Client: The target is a GOLD domain-containing protein, possibly just one domain: MPVPCVLFLKITLIKLPLTVEEIANFGESNRELFVRSSTYSLIPITVAEAGLTISWVFSSDPKSISFSVVFQEAEDTPLDQCKVLIPTTRCSSHKENIQGQLKVRTPGIYMLIFDNTFSRFVSKKVFYHLTVDRPVIYDGSDFP

The starting binder is a nanobody: EVQLVESGGGLVQAGGSLRLSCVASGIIHSRSVRAWYRQPPGNERDWVATIYDSKLYYADSVKGRFTVSRDNAKNTLYLQMNSLEPEDTATYYCWDYRRDIWGQGTLVTVSS

Co-folded model of the target and the binder:
Amino acid sequence: MPVPCVLFLKITLIKLPLTVEEIANFGESNRELFVRSSTYSLIPITVAEAGLTISWVFSSDPKSISFSVVFQEAEDTPLDQCKVLIPTTRCSSHKENIQGQLKVRTPGIYMLIFDNTFSRFVSKKVFYHLTVDRPVIYDGSDFP
Amino acid sequence: EVQLVESGGGLVQAGGSLRLSCVASGIIHSRSVRAWYRQPPGNERDWVATIYDSKLYYADSVKGRFTVSRDNAKNTLYLQMNSLEPEDTATYYCWDYRRDIWGQGTLVTVSS
């Protein structure tokens, strides 16, 4: 990390890492994530297998937020050195739900980044829902 | 320019063992995520095993039979395959996540 003090000032919240099982049991209600002005917040997801698809839907209040997804190649990889899977995009998340998905190519830590660093004065609340889909595997058994 | 070259495939009877090697012809980041995939005849590539930092991950179908490892001094990724079954017949590919590159593959055929 290039400047530790600056990094601390830029982060509102790092959520506890979610497992694939926790996402499978997410529930029907949206969850909330607060993102102070001039900061970002993170949702880490820990995956132990490849071939899954992780999907998200989110909105924000009162205004837009930027979104990206990165892969953390090691537990101590600084955020700015993570591999970018979805580049940072400012989303009209205050006007509509934003949705997307990612096929997991390898086990590891995937980070959803809700980025409010462009906004000097307006803090945001993000409402989000996550799902996971496993491919159907037929092993020759006729009884699921 | 980095290239990955797999070797060690061949014909083996069920119950046998093989060790695959994947040599990189250039600098690979020592902490890069590296993996083995396989492509059975007429099917898509399936994930087999991953080295993630110091952690090893395996597909359920190979747990307990396959072991992935690496030797950073030799730029080589290994896959030790024991108790081979005919269903393990496939072309095996190594993969480097950071560069998103694949080798050309090595064929493993397991006969009854």
């Amino acid at each position: 990390m290039p400047v530790p003090c600056v990094l601390f000032l830029k982060i509102t919240l790092i959520k506890l890492p979610l497992t694939v099982e926790e996402i499978a049991n997410f529930g029907e209600s949206n969850r909330e994530l607060f993102v102070r002005s001039s900061t970002y917040s993170l949702i880490p997801i820990t995956v132990a297998e490849a071939g899954l698809t992780i999907s998200w839907v989110f909105s924000s209040d009162p205004k837009s937020i930027s979104f990206s997804v990165v892969f953390q190649e090691a537990e101590d990889t600084p955020l700015d050195q993570c591999k970018v899977l979805i580049p940072t995009t400012r989303c009209s998340s205050h006007k509509e739900n934003i949705q997307g998905q990612l096929k997991v190519r390898t086990p590891g830590i995937y980070m959803l980044i809700f980025d409010n660093t462009f906004s000097r004065f307006v803090s945001k609340k993000v409402f989000y829902h996550l799902t996971v889909d496993r491919p159907v595997i037929y092993d020759g058994s006729d009884f699921p | 320019e980095v290239q990955l070259v797999e070797s060690g495939g061949g014909l083996v009877q069920a119950g046998g063992s093989l060790r695959l090697s994947c040599v990189a012809s250039g600098i690979i980041h020592s902490r890069s995520v590296r993996a083995w995939y396989r492509q059975p005849p007429g099917n898509e590539r399936d994930w087999v095993a991953t080295i993630y930092d110091s952690k090893l991950y395996y597909a359920d179908s190979v747990k307990g039979r396959f072991t992935v490892s690496r030797d950073n001094a030799k730029n080589t990724l290994y896959l030790q395959m024991n108790s081979l079954e005919p269903e393990d017949t496939a072309t095996y590919y190594c993969w480097d996540y950071r560069r998103d590159i694949w080798g050309q593959g090595t064929l493993v055929t397991v006969s009854s």

Where does it sit?

Consultant: Against the target's acidic Glu73–Asp76 loop, its Arg105–Pro107 loop, and strand residues including Phe71 and Lys83. Numbering is sequential along each chain, not antibody-style. All structures and outcomes here are model predictions, so experiments might disagree.

Client: Take V33T, Y52R and Y97L, one in each CDR. All three original residues pack on target Phe71 and Glu73. Is predicted binding diminished?

Consultant: No, it is enhanced, and this becomes the current lead. Thr33's backbone hydrogen-bonds to target Glu73. Arg52 keeps the tyrosine's bond to the target's Gln72 backbone and reaches Ile109, while Leu97 covers target Phe71 and Lys83. Arginine may suit the acidic surroundings, but the edits share the credit.

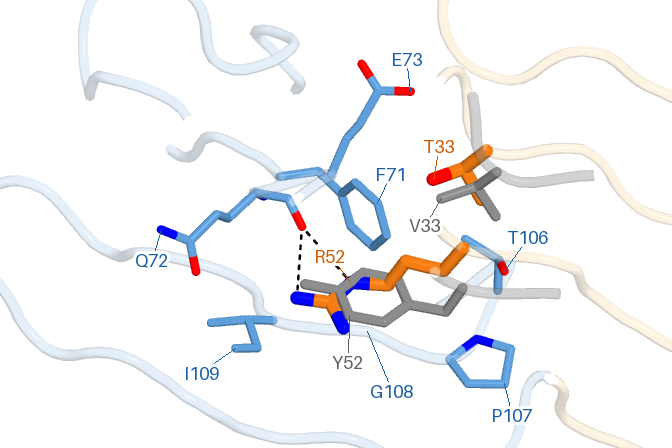
Y52R and V33T near target Phe71 and Glu73, with old side chains gray, new ones orange and target residues blue. These views use one predicted model apiece and draw its polar contacts as dashes; the text goes by what most predictions agree on, which may be fewer bonds.

Client: Suppose R31H, T33L, R52K and D53E are present. Arg31 pairs with target Asp76, Thr33 and Arg52 contact target Phe71, and Asp53 touches target Ala74. Is this a poorer binder?

Consultant: Yes, far poorer in the prediction, with no reliable placement. Histidine may lose the salt bridge, and leucine may crowd threonine's space.

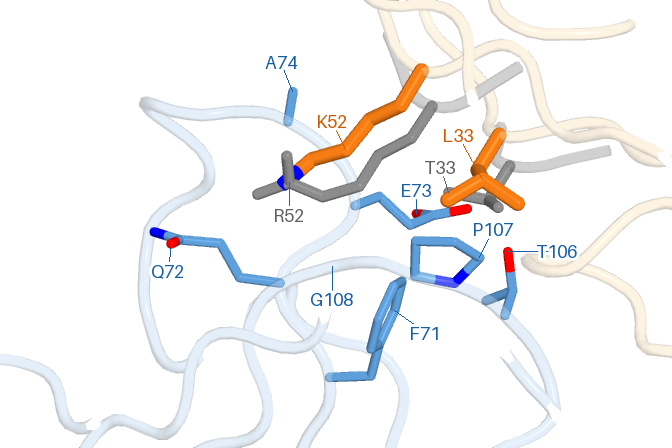
R52K and T33L near target Phe71, Gln72 and Glu73.

Client: Thr50 in CDR2 hydrogen-bonds to target Thr106 and rests on Pro107. Does T50D impair binding?

Consultant: Yes, predicted binding is severely impaired, and no dependable pose emerges. This snug spot probably favors a small, neutral hydroxyl group over a charge.

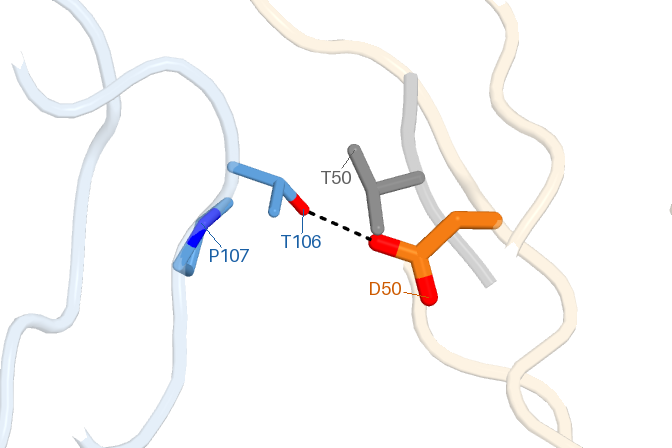
T50D beside target Thr106 and Pro107.

Client: Tell me plainly whether S32K, T33V, D53S and L97F help or harm. Ser32 grazes target Glu73, Asp53 touches target Ala74, and Thr33 and Leu97 meet target Phe71.

Consultant: Neither, really, by prediction, so the current lead stays. Phe97 adds target Glu73, Leu85 and Thr106, while Val33 loses Phe71 and the backbone bond. Gains and losses may cancel.

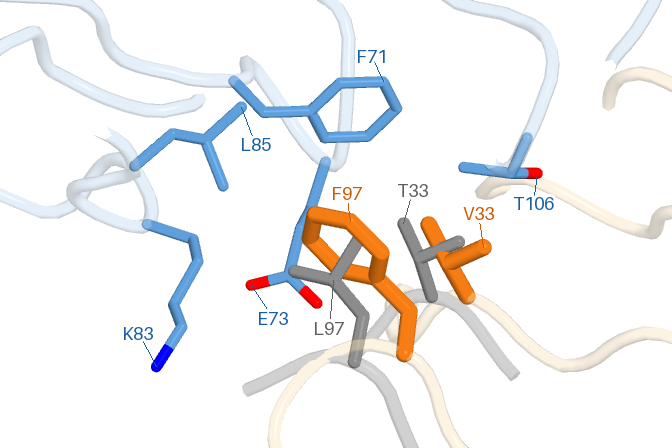
L97F and T33V near target Phe71, Lys83 and Leu85.

Client: Does binding get worse or better with D53S, Y57L, R98M and D100I? In CDR2, Asp53 and Tyr57 touch target Ala74 and Pro107. In CDR3, Arg98 and Asp100 pair with target Glu73 and Arg105.

Consultant: Much worse, most likely; the model cannot settle on a pose. Removing both salt bridges together is a plausible cause.

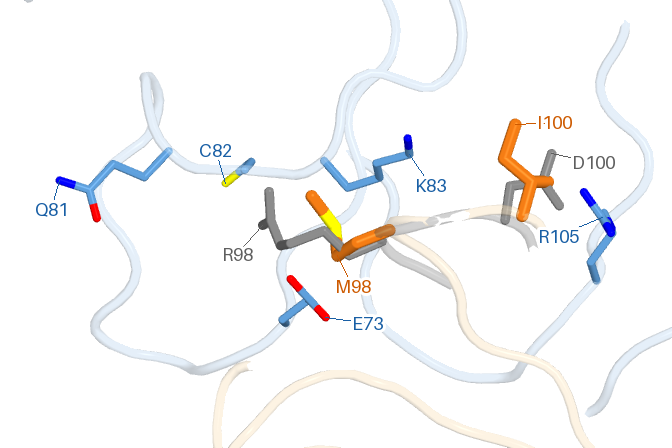
R98M and D100I, laid onto the earlier design's pose, near target Glu73 and Arg105.

Client: Characterise R31Y, D53L and Y57V, which replace the partners of target Asp76, Ala74 and Pro107.

Consultant: Strongly unfavorable: predicted binding suffers and the placement is uncertain. Tyrosine cannot form a salt bridge, and valine may cover the proline poorly.

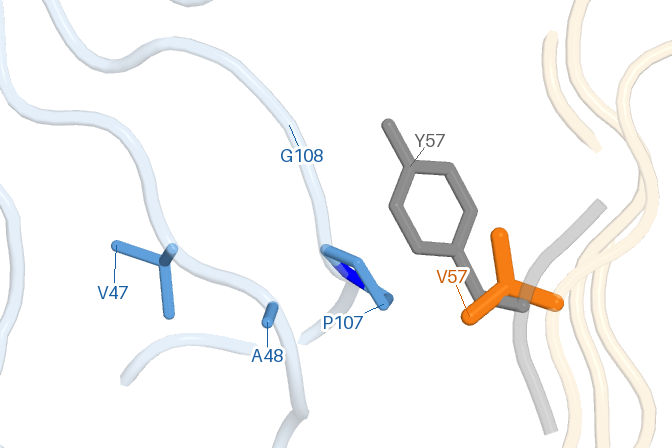
Y57V near target Ala48 and Pro107.

Client: Arg31 pairs with target Asp76, Arg52 spans target Phe71 to Ile109, and Tyr57 rests on target Pro107. Is binding diminished with R31K, R52N and Y57Q?

Consultant: Yes, greatly, as modelled. Gln57 keeps its contact, but Lys31 loses the salt bridge and Asn52 reaches only target Glu73. Binder Asp53 also ends up near target Asp76, where like charges probably repel.

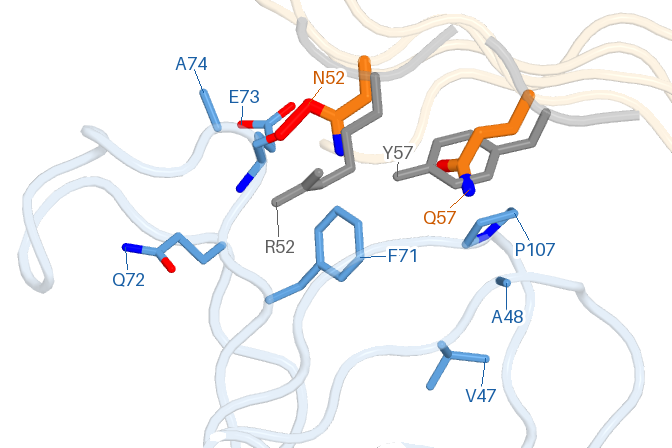
R52N and Y57Q near target Glu73 and Pro107.

Client: Suppose we have S32Y, R52M and L97D. Ser32 skims target Glu73, while Arg52 and Leu97 flank target Phe71. Does the binder become poorer?

Consultant: Yes, much poorer by prediction, without a trustworthy pose. Aspartate seems ill-suited to covering an aromatic ring, though the other edits may contribute.

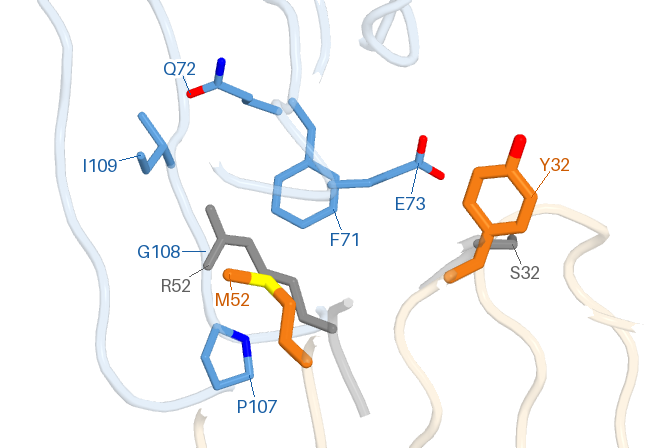
R52M and S32Y near target Phe71, Gln72 and Glu73.

Client: Do R31K, T33S, D53L and R98G impair binding? Those positions currently contact target Asp76, Phe71, Ala74 and Glu73, respectively.

Consultant: Yes, expected binding is badly impaired, and no pose is convincing. Serine and glycine both remove packing surface, which may leave gaps.

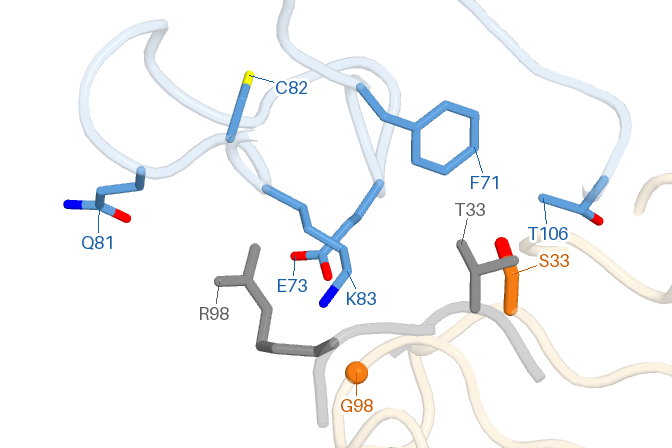
R98G and T33S near target Phe71, Glu73 and Lys83.

Client: Do S32G, D53G, S54T and R98W help or harm? Ser32 brushes target Glu73, Asp53 touches target Ala74, Ser54 has no steady partner, and Arg98 pairs with target Glu73.

Consultant: They help, in the prediction, making this the current lead. Thr54 hydrogen-bonds to target Glu75 through backbone and side chain, and Arg31 gains a salt bridge there. Trp98 packs on target Glu73, so that earlier salt bridge is replaceable. Removing Asp53 may ease repulsion, although D53S brought no net gain in its design.

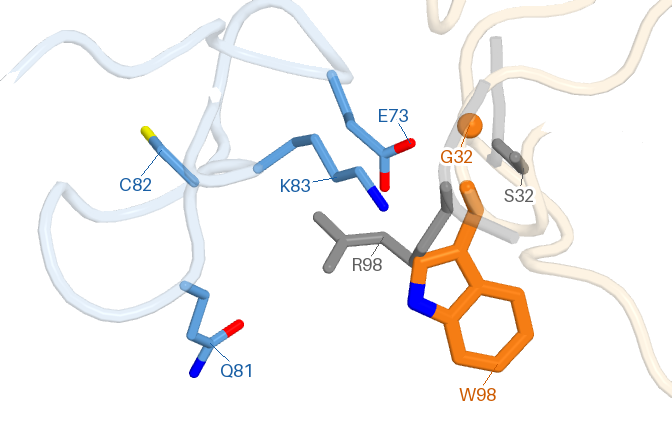
R98W and S32G near target Glu73, Cys82 and Lys83.

Client: Is binding worse or better with R31K, T54V, Y57F and L97G? Arg31 and Thr54 hold target Glu75, Tyr57 meets target Pro107, and Leu97 covers target Phe71.

Consultant: Far worse, most likely. Phe57 still packs, but Lys31 forms no salt bridges, Val54 loses its hold, and Gly97 leaves target Phe71. These losses apparently outweigh new contacts from binder His29 and Asp100.

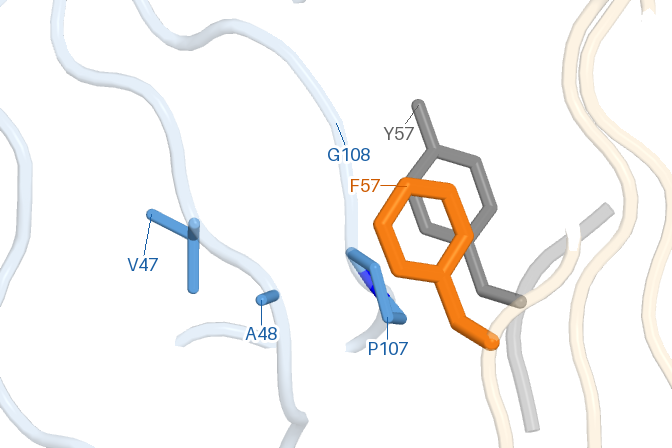
Y57F near target Ala48 and Pro107.

Client: Characterise T33D, T50M and D100E. Both threonines contact target Thr106, and Asp100 pairs with target Arg105.

Consultant: Very unfavorable as computed, with no clear docking arrangement. Asp33 would bring negative charge near target Glu73, and Met50 may be too large.

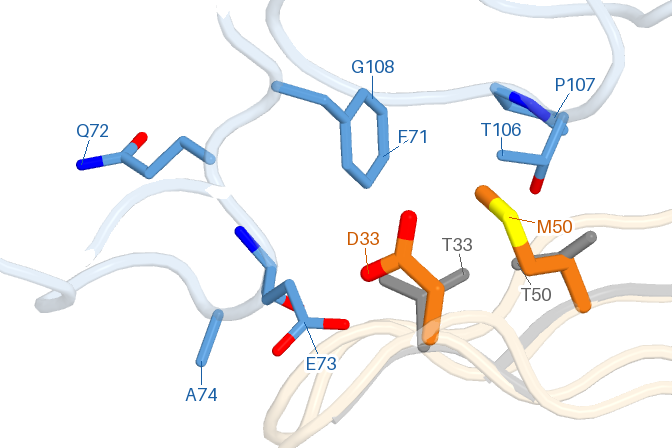
T33D and T50M, laid onto the earlier design's pose, near target Glu73 and Thr106.

Client: Is binding diminished with G32D, T33I, T50I and D100E? Gly32 skims target Glu73, both threonines meet target Thr106, and Asp100 again faces target Arg105.

Consultant: Yes, sharply, by prediction, and the pose is unresolved. Isoleucine keeps threonine's branching but lacks its hydroxyl, so both positions probably lose hydrogen bonds.

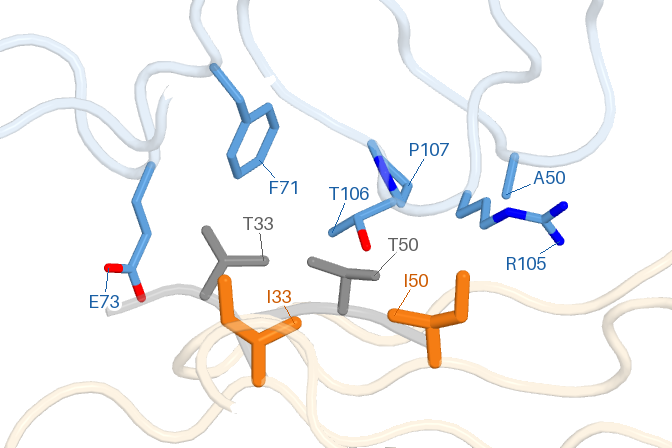
T33I and T50I near target Phe71, Thr106 and Pro107.

Client: Trp95 in CDR3 lies against target Arg105 and Thr106. With W95K, is this a poorer binder?

Consultant: Yes, a far poorer one is predicted, with no secure placement. Lysine likely sacrifices broad, flat packing while putting positive charge beside the arginine.

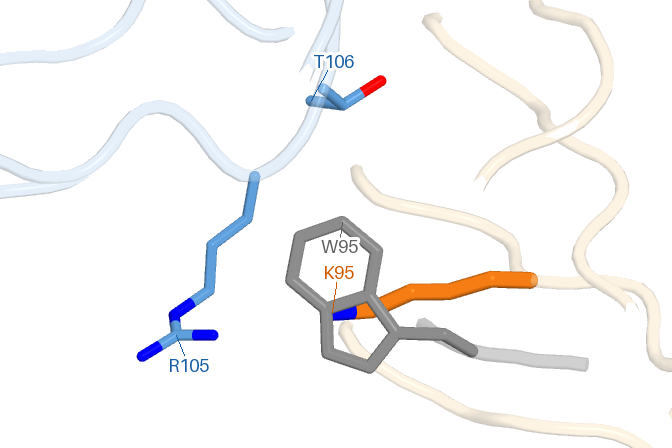
W95K beside target Arg105 and Thr106.

Client: Arg99 in CDR3 has no steady target contact. Does R99N impair binding?

Consultant: No, it improves predicted binding and becomes the current lead. Asn99 has no steady partner either, but binder His29 now hydrogen-bonds to target Glu73, and Trp98 reaches target Cys82. The effect seems indirect, and the contacts leave its cause unclear.

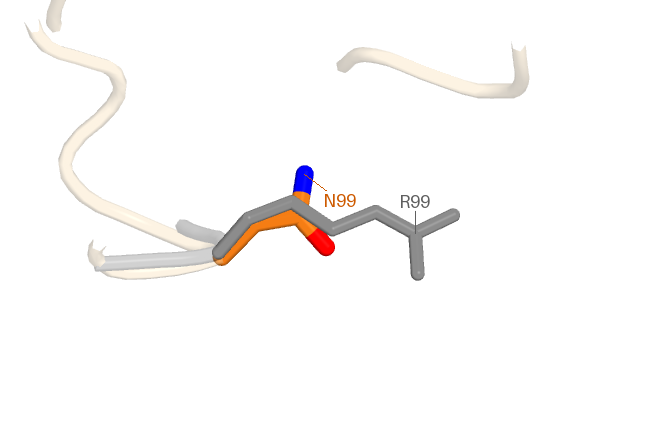
R99N, with no target residue close enough to be drawn.

Client: Do T50V, G53K and K55D help or harm? Thr50 bonds to target Thr106, while Gly53 and Lys55 only graze the acidic loop.

Consultant: They harm predicted binding greatly, leaving no credible pose. Valine lacks the bonding hydroxyl, and Asp55 may repel target Glu75.

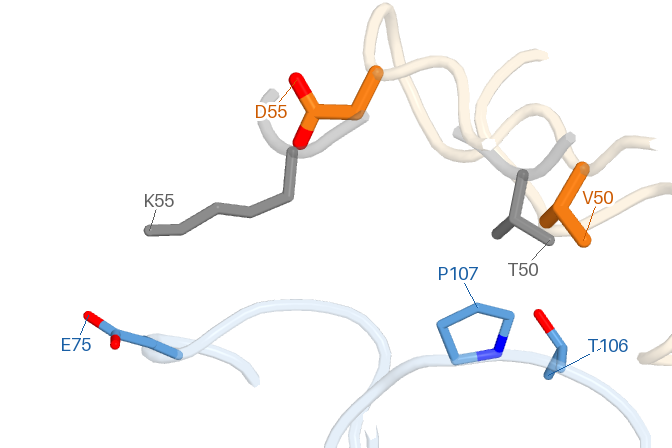
T50V and K55D near target Glu75, Thr106 and Pro107.

Client: Is binding worse or better with G32S, T33V and R52Y, which restore starting residues? Gly32 brushes target Glu73, Thr33 bonds to its backbone, and Arg52 bonds to target Gln72.

Consultant: Much worse, most likely. Val33 loses the hydrogen bonds, and Tyr52 holds target Gln72's backbone but no longer bonds to its side chain. His29 leaves target Glu73, and Arg31 loses target Glu75. T33V was tolerated in an earlier combination, so context probably matters.

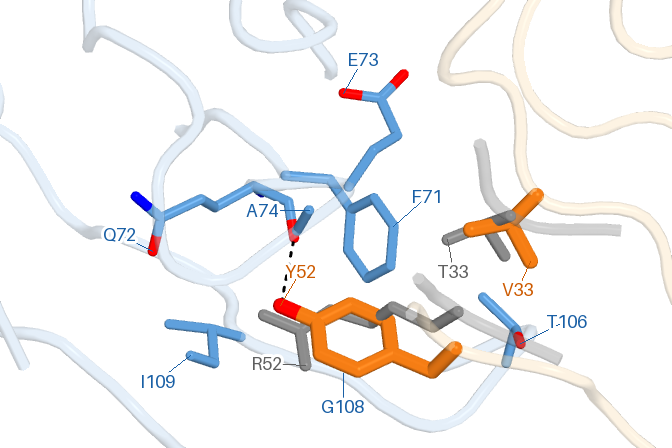
R52Y and T33V near target Phe71, Gln72 and Glu73.

Client: Characterise T33I, R52Y and T54K. The old residues hydrogen-bond to target Glu73, Gln72 and Glu75, respectively.

Consultant: Heavily unfavorable in the model. Ile33 only grazes target Phe71, Tyr52 loses it, and Lys54 finds no steady partner. Opposite charge alone seems no substitute for well-placed hydrogen bonds.

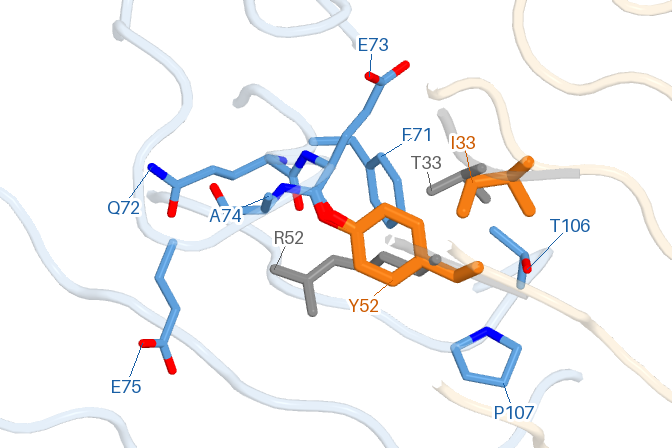
R52Y and T33I near target Phe71, Glu73 and Glu75.

Client: Which design is best overall?

Consultant: The R99N design, which is predicted to bind far better than the start and has a confidently modelled interface. It carries S32G, V33T, Y52R, D53G, S54T, Y97L, R98W and R99N: EVQLVESGGGLVQAGGSLRLSCVASGIIHSRGTRAWYRQPPGNERDWVATIRGTKLYYADSVKGRFTVSRDNAKNTLYLQMNSLEPEDTATYYCWDLWNDIWGQGTLVTVSS

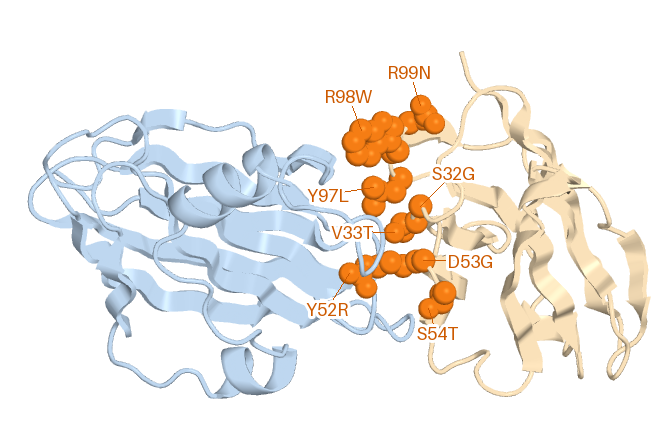
The final complex, target pale blue and binder pale orange, with side chains that differ from the start as orange spheres.

Client: What does this target want from a binder?

Consultant: Along the target's Gln72–Asp76 loop, the predictions favor long arginines at binder positions 31 and 52 and small hydrogen-bonding threonines at 33 and 54, supported by His29. Leu97 and Trp98 supply hydrophobic packing around the target's Phe71 and Lys83.

At the target's Arg105–Pro107 loop, they favor Thr50's hydroxyl, Trp95's broad ring and Asp100's negative charge, alongside Tyr57 and framework Tyr37 and Trp47, which was never varied, like Tyr37.

They disfavor aspartate at 50 and lysine at 95, each costly alone. Evidence from combined edits also argues against shortening the arginines, enlarging position 33 or adding acids beside the acidic loop.